# A helical minibinder for a Nudix hydrolase domain

The site on this Nudix hydrolase domain-containing protein poses a mixed chemical problem. Its strands expose hydrophobic side chains, while the surrounding loops and helix combine charges, aromatic rings and open backbone groups. A 66-residue minibinder has to meet all of these with two helices.

Target sequence: MKLLLEISDSDIGVGSPERFDKPYRLRKASRAIIFNDKNEIAIQFASKYNYHKLPGGGLDKGENTPEALRREIKEEVGCEIEIGDEIGIIIEYRNQLDLLQVSYCYLAKLVGEVGKPAWEEGEIEEGFESVWMLPDEAIRLLESESPNEYKNQFIVKRDLEFLREAKRMLQNK

Starting binder: MSNSKSRRREELLEELIVKYQYYRREYRRLKNELRENGSDVLRELLQAVEIQLQIIREEIQEVLTQ

All structures and binding effects described here come from computer prediction, not from laboratory measurement. Each mutant is built on and compared with the template, the best design so far. Edits always refer to the binder, and target residues are labelled as such.

## The central strands and their borders

Mutant 1 combines E10L, I17A, R24I and L64K. In the template, E10 hydrogen-bonds to target T65, I17 rests on target I91 and V102, R24 lies against target Y93, and L64 covers target M1, K2, L3 and I89. Scoring these edits suggests far poorer binding, with no reliable placement on the target. Losing hydrogen bonds and hydrophobic cover together is a plausible cause.

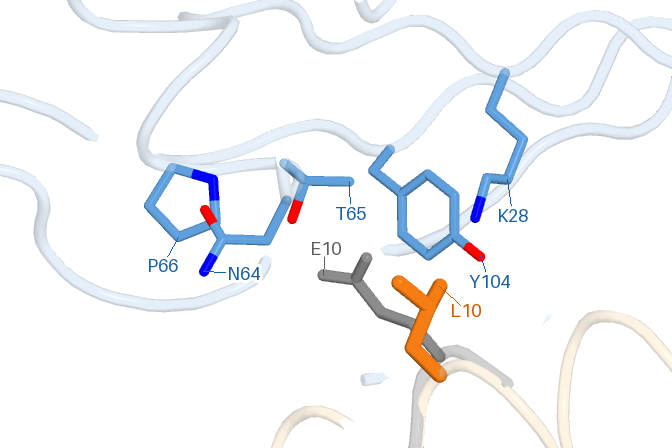
E10L laid onto the template's pose near target T65 and Y104, with the old side chain gray, the new one orange and target residues blue. Only one of the repeated predictions is pictured each time, with dashes for its possible hydrogen bonds; only those that persist from model to model count as bonds in the text.

Mutant 2 carries R9K, I17Y, R25P and R57E. Besides I17's hydrophobic contact, these touch R9's salt bridge to target E86, R57's to target E6, and R25's hydrogen bonds to the backbone of target R19 and K22. Swap them in and the binder is predicted to end up much weaker. Its position becomes uncertain. Proline may distort helix 1, and E57 would face a like charge.

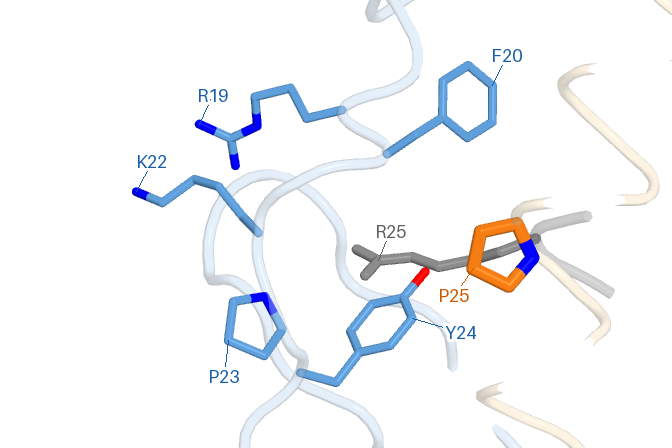
R25P laid onto the template's pose beside target R19, K22 and Y24.

Mutant 3 has R7N, R25Q, N32Y and R57K. R7 pairs with target E67, R25 holds the loop backbone, N32 grazes target F20, and R57 pairs with target E6. The binder bearing these edits performs about like the template in the prediction and is not kept. N7 hydrogen-bonds to target N64, Q25 retains the bond to target K22, Y32 leans on target F20, and K57 preserves the salt bridge. Small gains and losses may cancel.

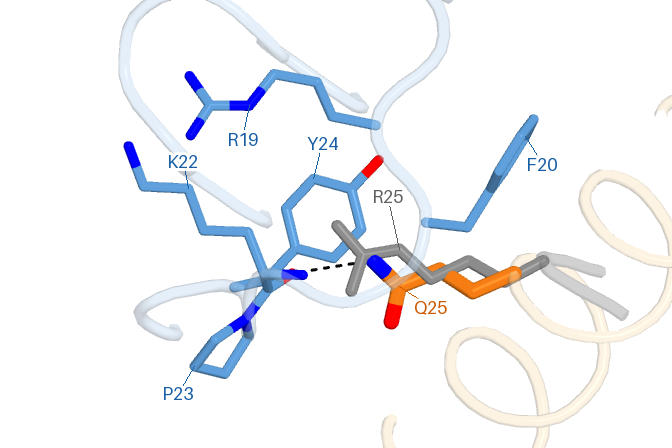
R25Q beside target R19, K22 and Y24.

Mutant 4 brings N3Y, R7E, R29E and R57I. N3 hydrogen-bonds to target N64, R29 lies on target F20, and R7 and R57 pair with target glutamates. In brief, the predicted binding is far worse. No dependable pose emerges, perhaps because both salt bridges go and E7 would repel target E67.

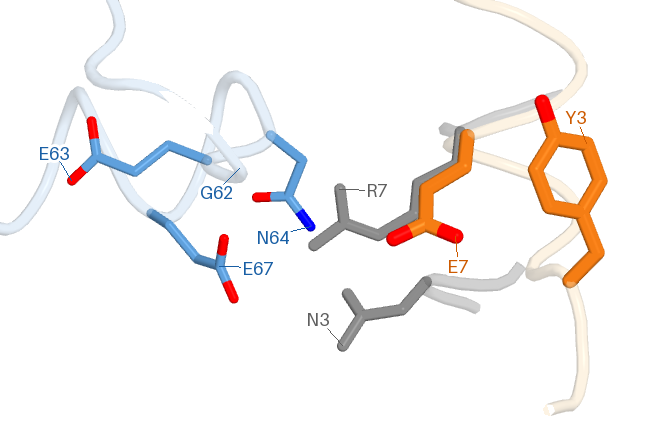
R7E and N3Y near target N64 and E67.

Mutant 5 pairs R9H with R24I, replacing the partners of target E86 and Y93. The resulting binder is modelled as much looser than the template and cannot be placed with confidence. Both replacements are shorter and largely uncharged, so either could fall short of its partner.

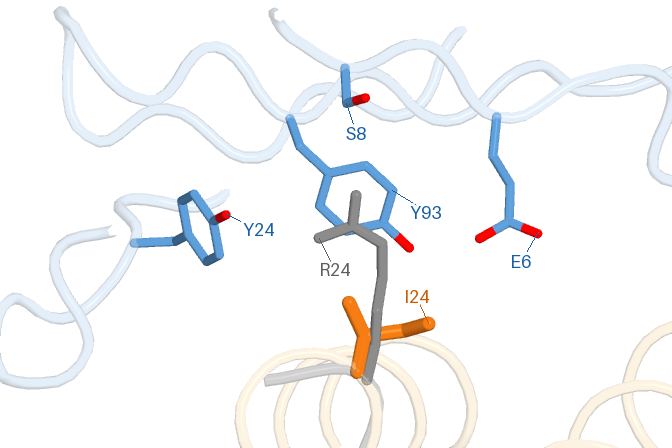
R24I laid onto the template's pose near target Y24 and Y93.

## The threonine patch and the target's N-terminus

Mutant 6 makes N3H and E10Q. N3 bonds to target N64, and E10 to both the side chain and backbone of target T65. Against the target, this variant shows a large loss in predicted affinity and no trustworthy pose. Glutamine keeps glutamate's size, so the charged carboxylate may matter, although N3H could also be responsible.

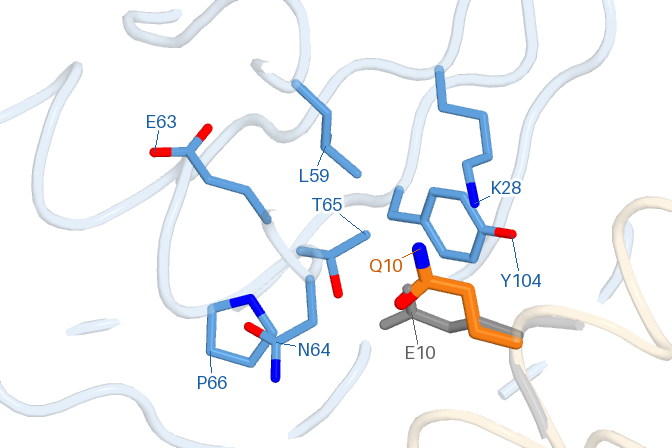
E10Q laid onto the template's pose near target N64, T65 and P66.

Mutant 7 joins E14K and L64N. E14 touches target L26 and forms a salt bridge with target K28, while L64 covers the target's N-terminal residues. Scoring the pair suggests much poorer binding. The complex is left undefined, plausibly because K14 faces another lysine and asparagine suits a hydrophobic patch poorly.

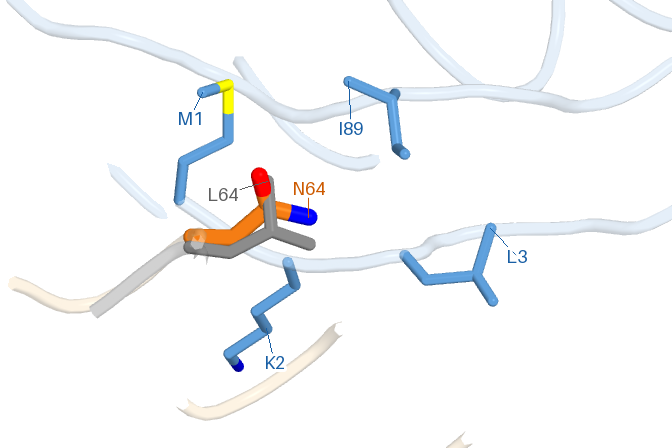
L64N laid onto the template's pose near target M1, L3 and I89.

Mutant 8 contains E14R, R28H, N32W and L64M. Along with the E14 and L64 contacts, it alters R28, which lies on target F20 and pairs with target E18, and N32 at the edge of that ring. Swap these in and the modelled binder is far weaker, without a settled position. Methionine is a mild substitute for leucine, which makes the charge reversal opposite target K28 the likelier suspect.

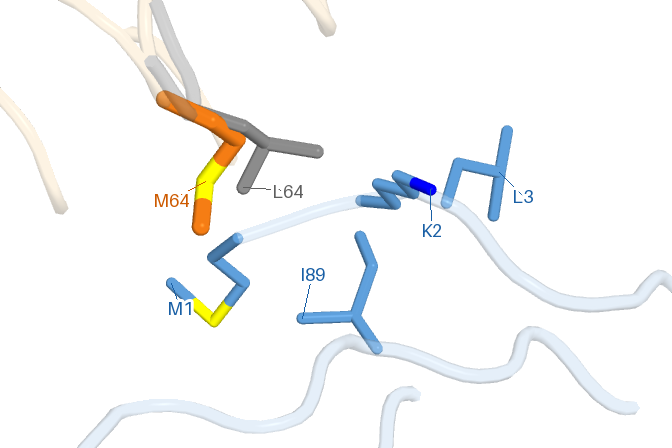
L64M laid onto the template's pose near target M1, L3 and I89.

Mutant 9 uses E10N, E14T, R57M and L64F, changing the partners of target T65, K28, E6 and the N-terminal patch. The binder bearing them is predicted to underperform the template badly. Its placement is unreliable. Three charged contacts are neutralized at once, so little can be inferred about phenylalanine at 64.

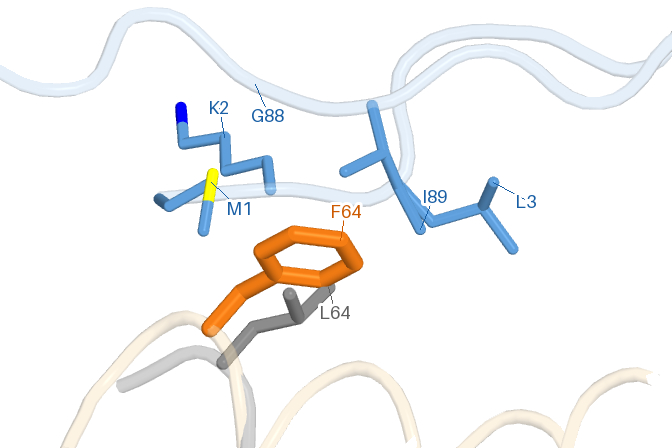
L64F laid onto the template's pose near target M1, L3 and I89.

## The acidic rim

Mutant 10 combines N3D and R28F. N3 hydrogen-bonds to target N64, and R28 contacts target E18 and F20, with a salt bridge to the former. In a word, the prediction is better, and this becomes the template. D3 only brushes target N64, while F28 lies against target E18 and F20. Binder R24 takes over the salt bridge, and N32 settles on target F20. An aromatic ring probably suits this loop, though the two edits are not separated.

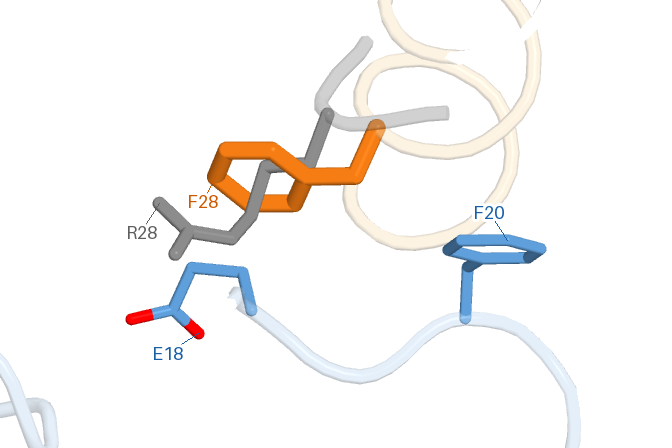
R28F beside target E18 and F20.

Mutant 11 adds R9E, Y20R, F28Y and L64W. R9 pairs with target E86, Y20 hydrogen-bonds to target E6, F28 sits on the loop, and L64 covers the N-terminal patch. The resulting binder is computed to be far looser than the template. E9 has no stable partner, and W64 leaves target K2, L3 and I89 for E86 and Y104. R20 pairs with target E6 while R57 loses that bridge, and Y28 adds target P17. The new contacts apparently cannot replace those displaced.

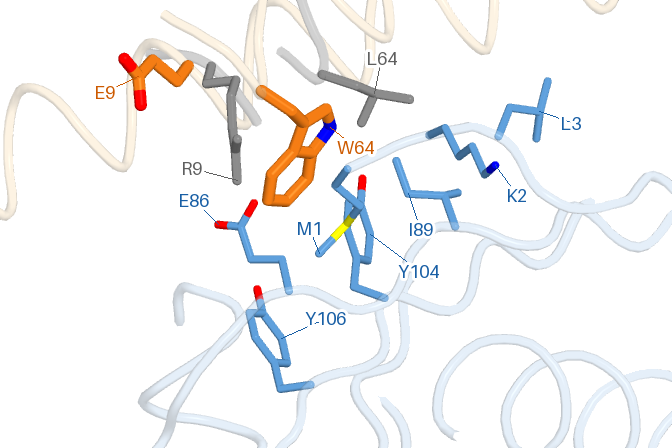
L64W and R9E near target M1, E86 and Y104.

Mutant 12 has R9K, Y20F, R24Q and R25K. R9 meets target E86, Y20 meets target E6, R24 meets target E18 and Y93, and R25 now rests on target F20, P23 and Y24. This variant shows a steep loss in predicted affinity and no credible pose. The edits look conservative, but F20 in the binder lacks the hydrogen-bonding hydroxyl and Q24 lacks the charge, which may add up.

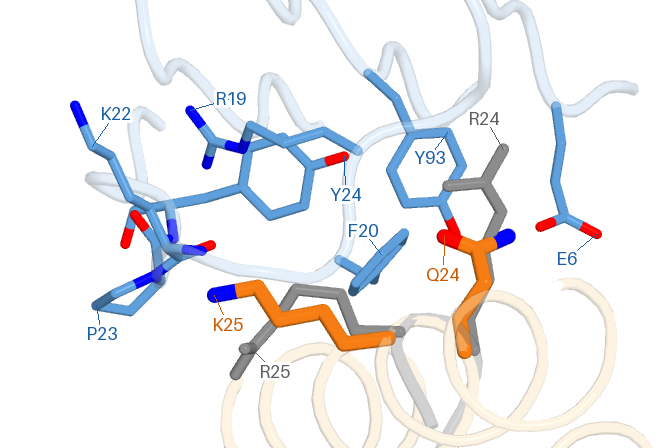
R25K and R24Q laid onto the template's pose near target F20, Y24 and Y93.

Mutant 13 makes R9M and R24P, at the arginines paired with target E86 and E18. Scoring them suggests far poorer binding, and the pose is unresolved. Both salt bridges become impossible, and a mid-helix proline probably adds strain.

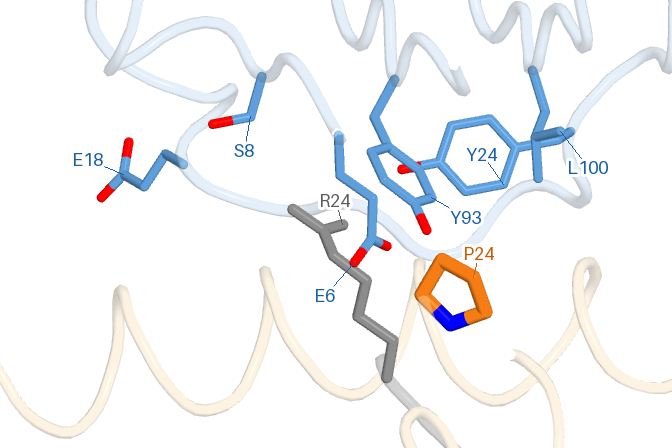
R24P near target E18 and Y93.

Mutant 14 carries R9V, Y20N, Q61W and L64E. R9 and Y20 engage target E86 and E6, Q61 bonds to the backbone of target M1 and L3, and L64 packs alongside. Swap them in and the binder is expected to be much weaker. No convincing arrangement is found, and a carboxylate on the hydrophobic patch is one likely cost among several.

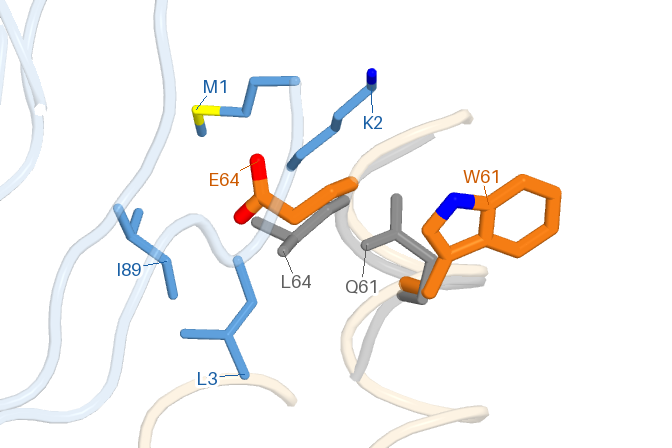
L64E and Q61W laid onto the template's pose near target M1, L3 and I89.

Mutant 15 brings E10R, Y20L, F28M and R57E. E10 bonds to target T65, F28 rests on target E18 and F20, and Y20 and R57 share target E6. The binder bearing these edits falls far below the template in predicted binding, with its position in doubt. Arginine cannot accept E10's hydrogen bonds, and target E6 would lose both polar partners.

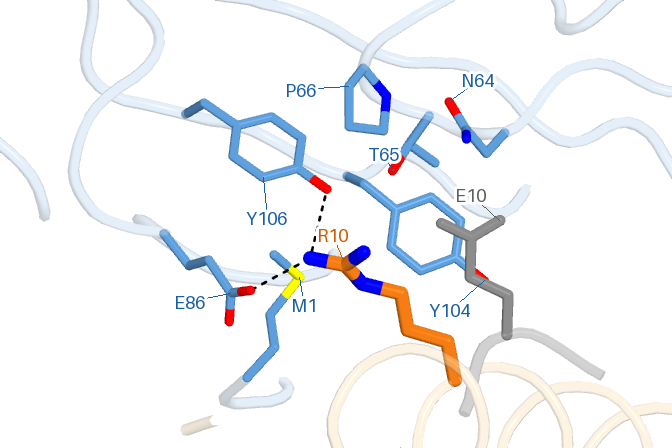
E10R near target N64, T65 and P66.

## The aromatic loop and the helix ends

Mutant 16 combines L13V, R25Q, R29K and T65A. L13 touches target Y104, R25 lies along target F20, P23 and Y24, R29 touches target F20, and binder T65 skims target M1. Summed up in a word, the prediction is better, and the mutant becomes the template. Q25 and K29 both contact target F20, and Q25 bonds to the backbone of target K22. V13 and A65 make only marginal contact, while R57 and Q61 gain packing on target L3. The binder may seat more comfortably, but the contacts single out no cause.

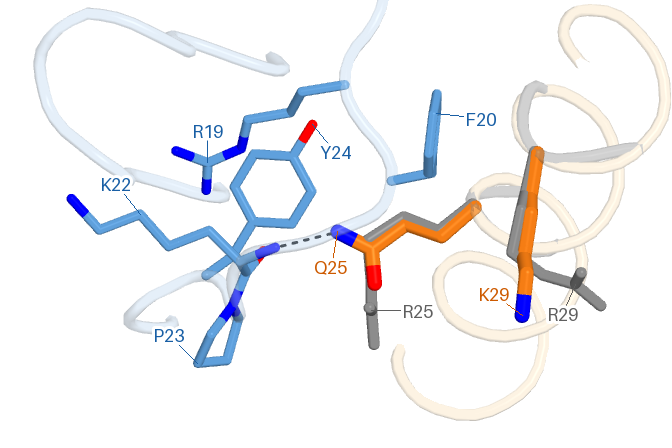
R25Q and R29K beside target F20 and K22.

Mutant 17 adds S6I, Q21E, N32Y and E58A. S6 and E58 have no lasting target contact, Q21 lies on target Y24 and L100, and N32 touches target F20. The resulting binder is predicted to be tighter than the template, and the edits are kept. I6 now packs against target N64 and P66, E21 and Y32 keep their predecessors' partners, and A58 stays free. Q25 gains a backbone bond to target D21 and F28 reaches target P17, although R24 loses its salt bridge. Broader packing at both ends of helix 1 may explain the gain.

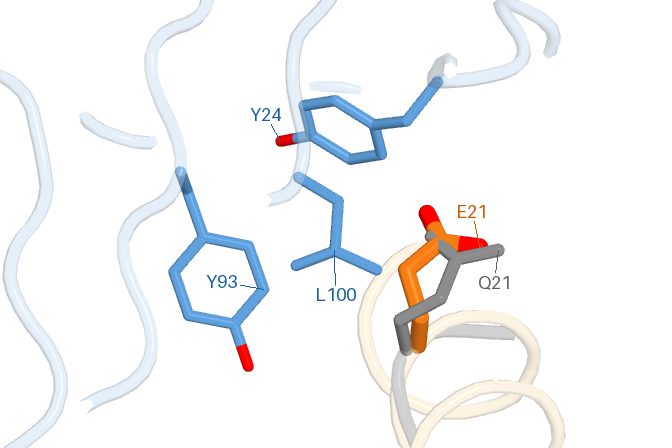
Q21E beside target Y24, Y93 and L100.

## What the target wants

Mutant 17 is the best design overall, with a confidently modelled interface and far better predicted binding than the start. It carries N3D, S6I, L13V, Q21E, R25Q, R28F, R29K, N32Y, E58A and T65A.

Final binder: MSDSKIRRREELVEELIVKYEYYRQEYFKLKYELRENGSDVLRELLQAVEIQLQIIRAEIQEVLAQ

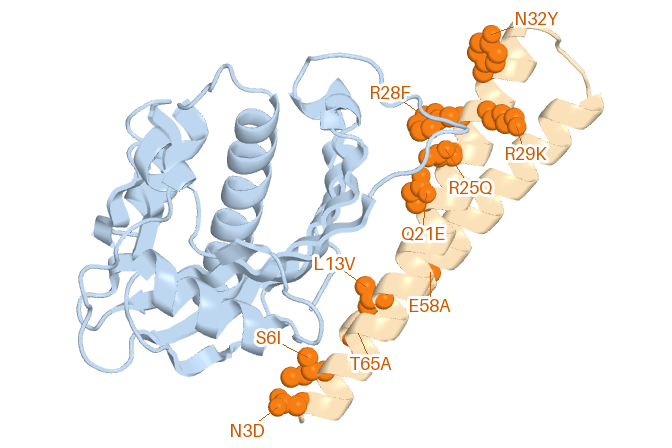
The final complex, with the target pale blue, the binder pale orange and side chains that differ from the start as orange spheres.

Because every mutant changes several residues, the preferences at single positions are inferences. The predictions favor aliphatic side chains at binder position 17, over target I91 and V102, and at 64, over target M1, L3 and I89. They also favor keeping the polar partners: E10 for target T65, E14 for target K28, R9 for target E86, and Y20 with a positive residue at 57 for target E6. R24 is best left against target Y93.

The edges allow more freedom. The target loop from P17 to K22 accommodates aromatic rings at binder positions 28 and 32 and a backbone-bonding glutamine at 25, while isoleucine at 6 adds contact with target P66. The predictions disfavor prolines within helix 1, reversal of the paired charges, and polar or very bulky residues at 64. Even conservative replacements of the main polar partners deserve caution.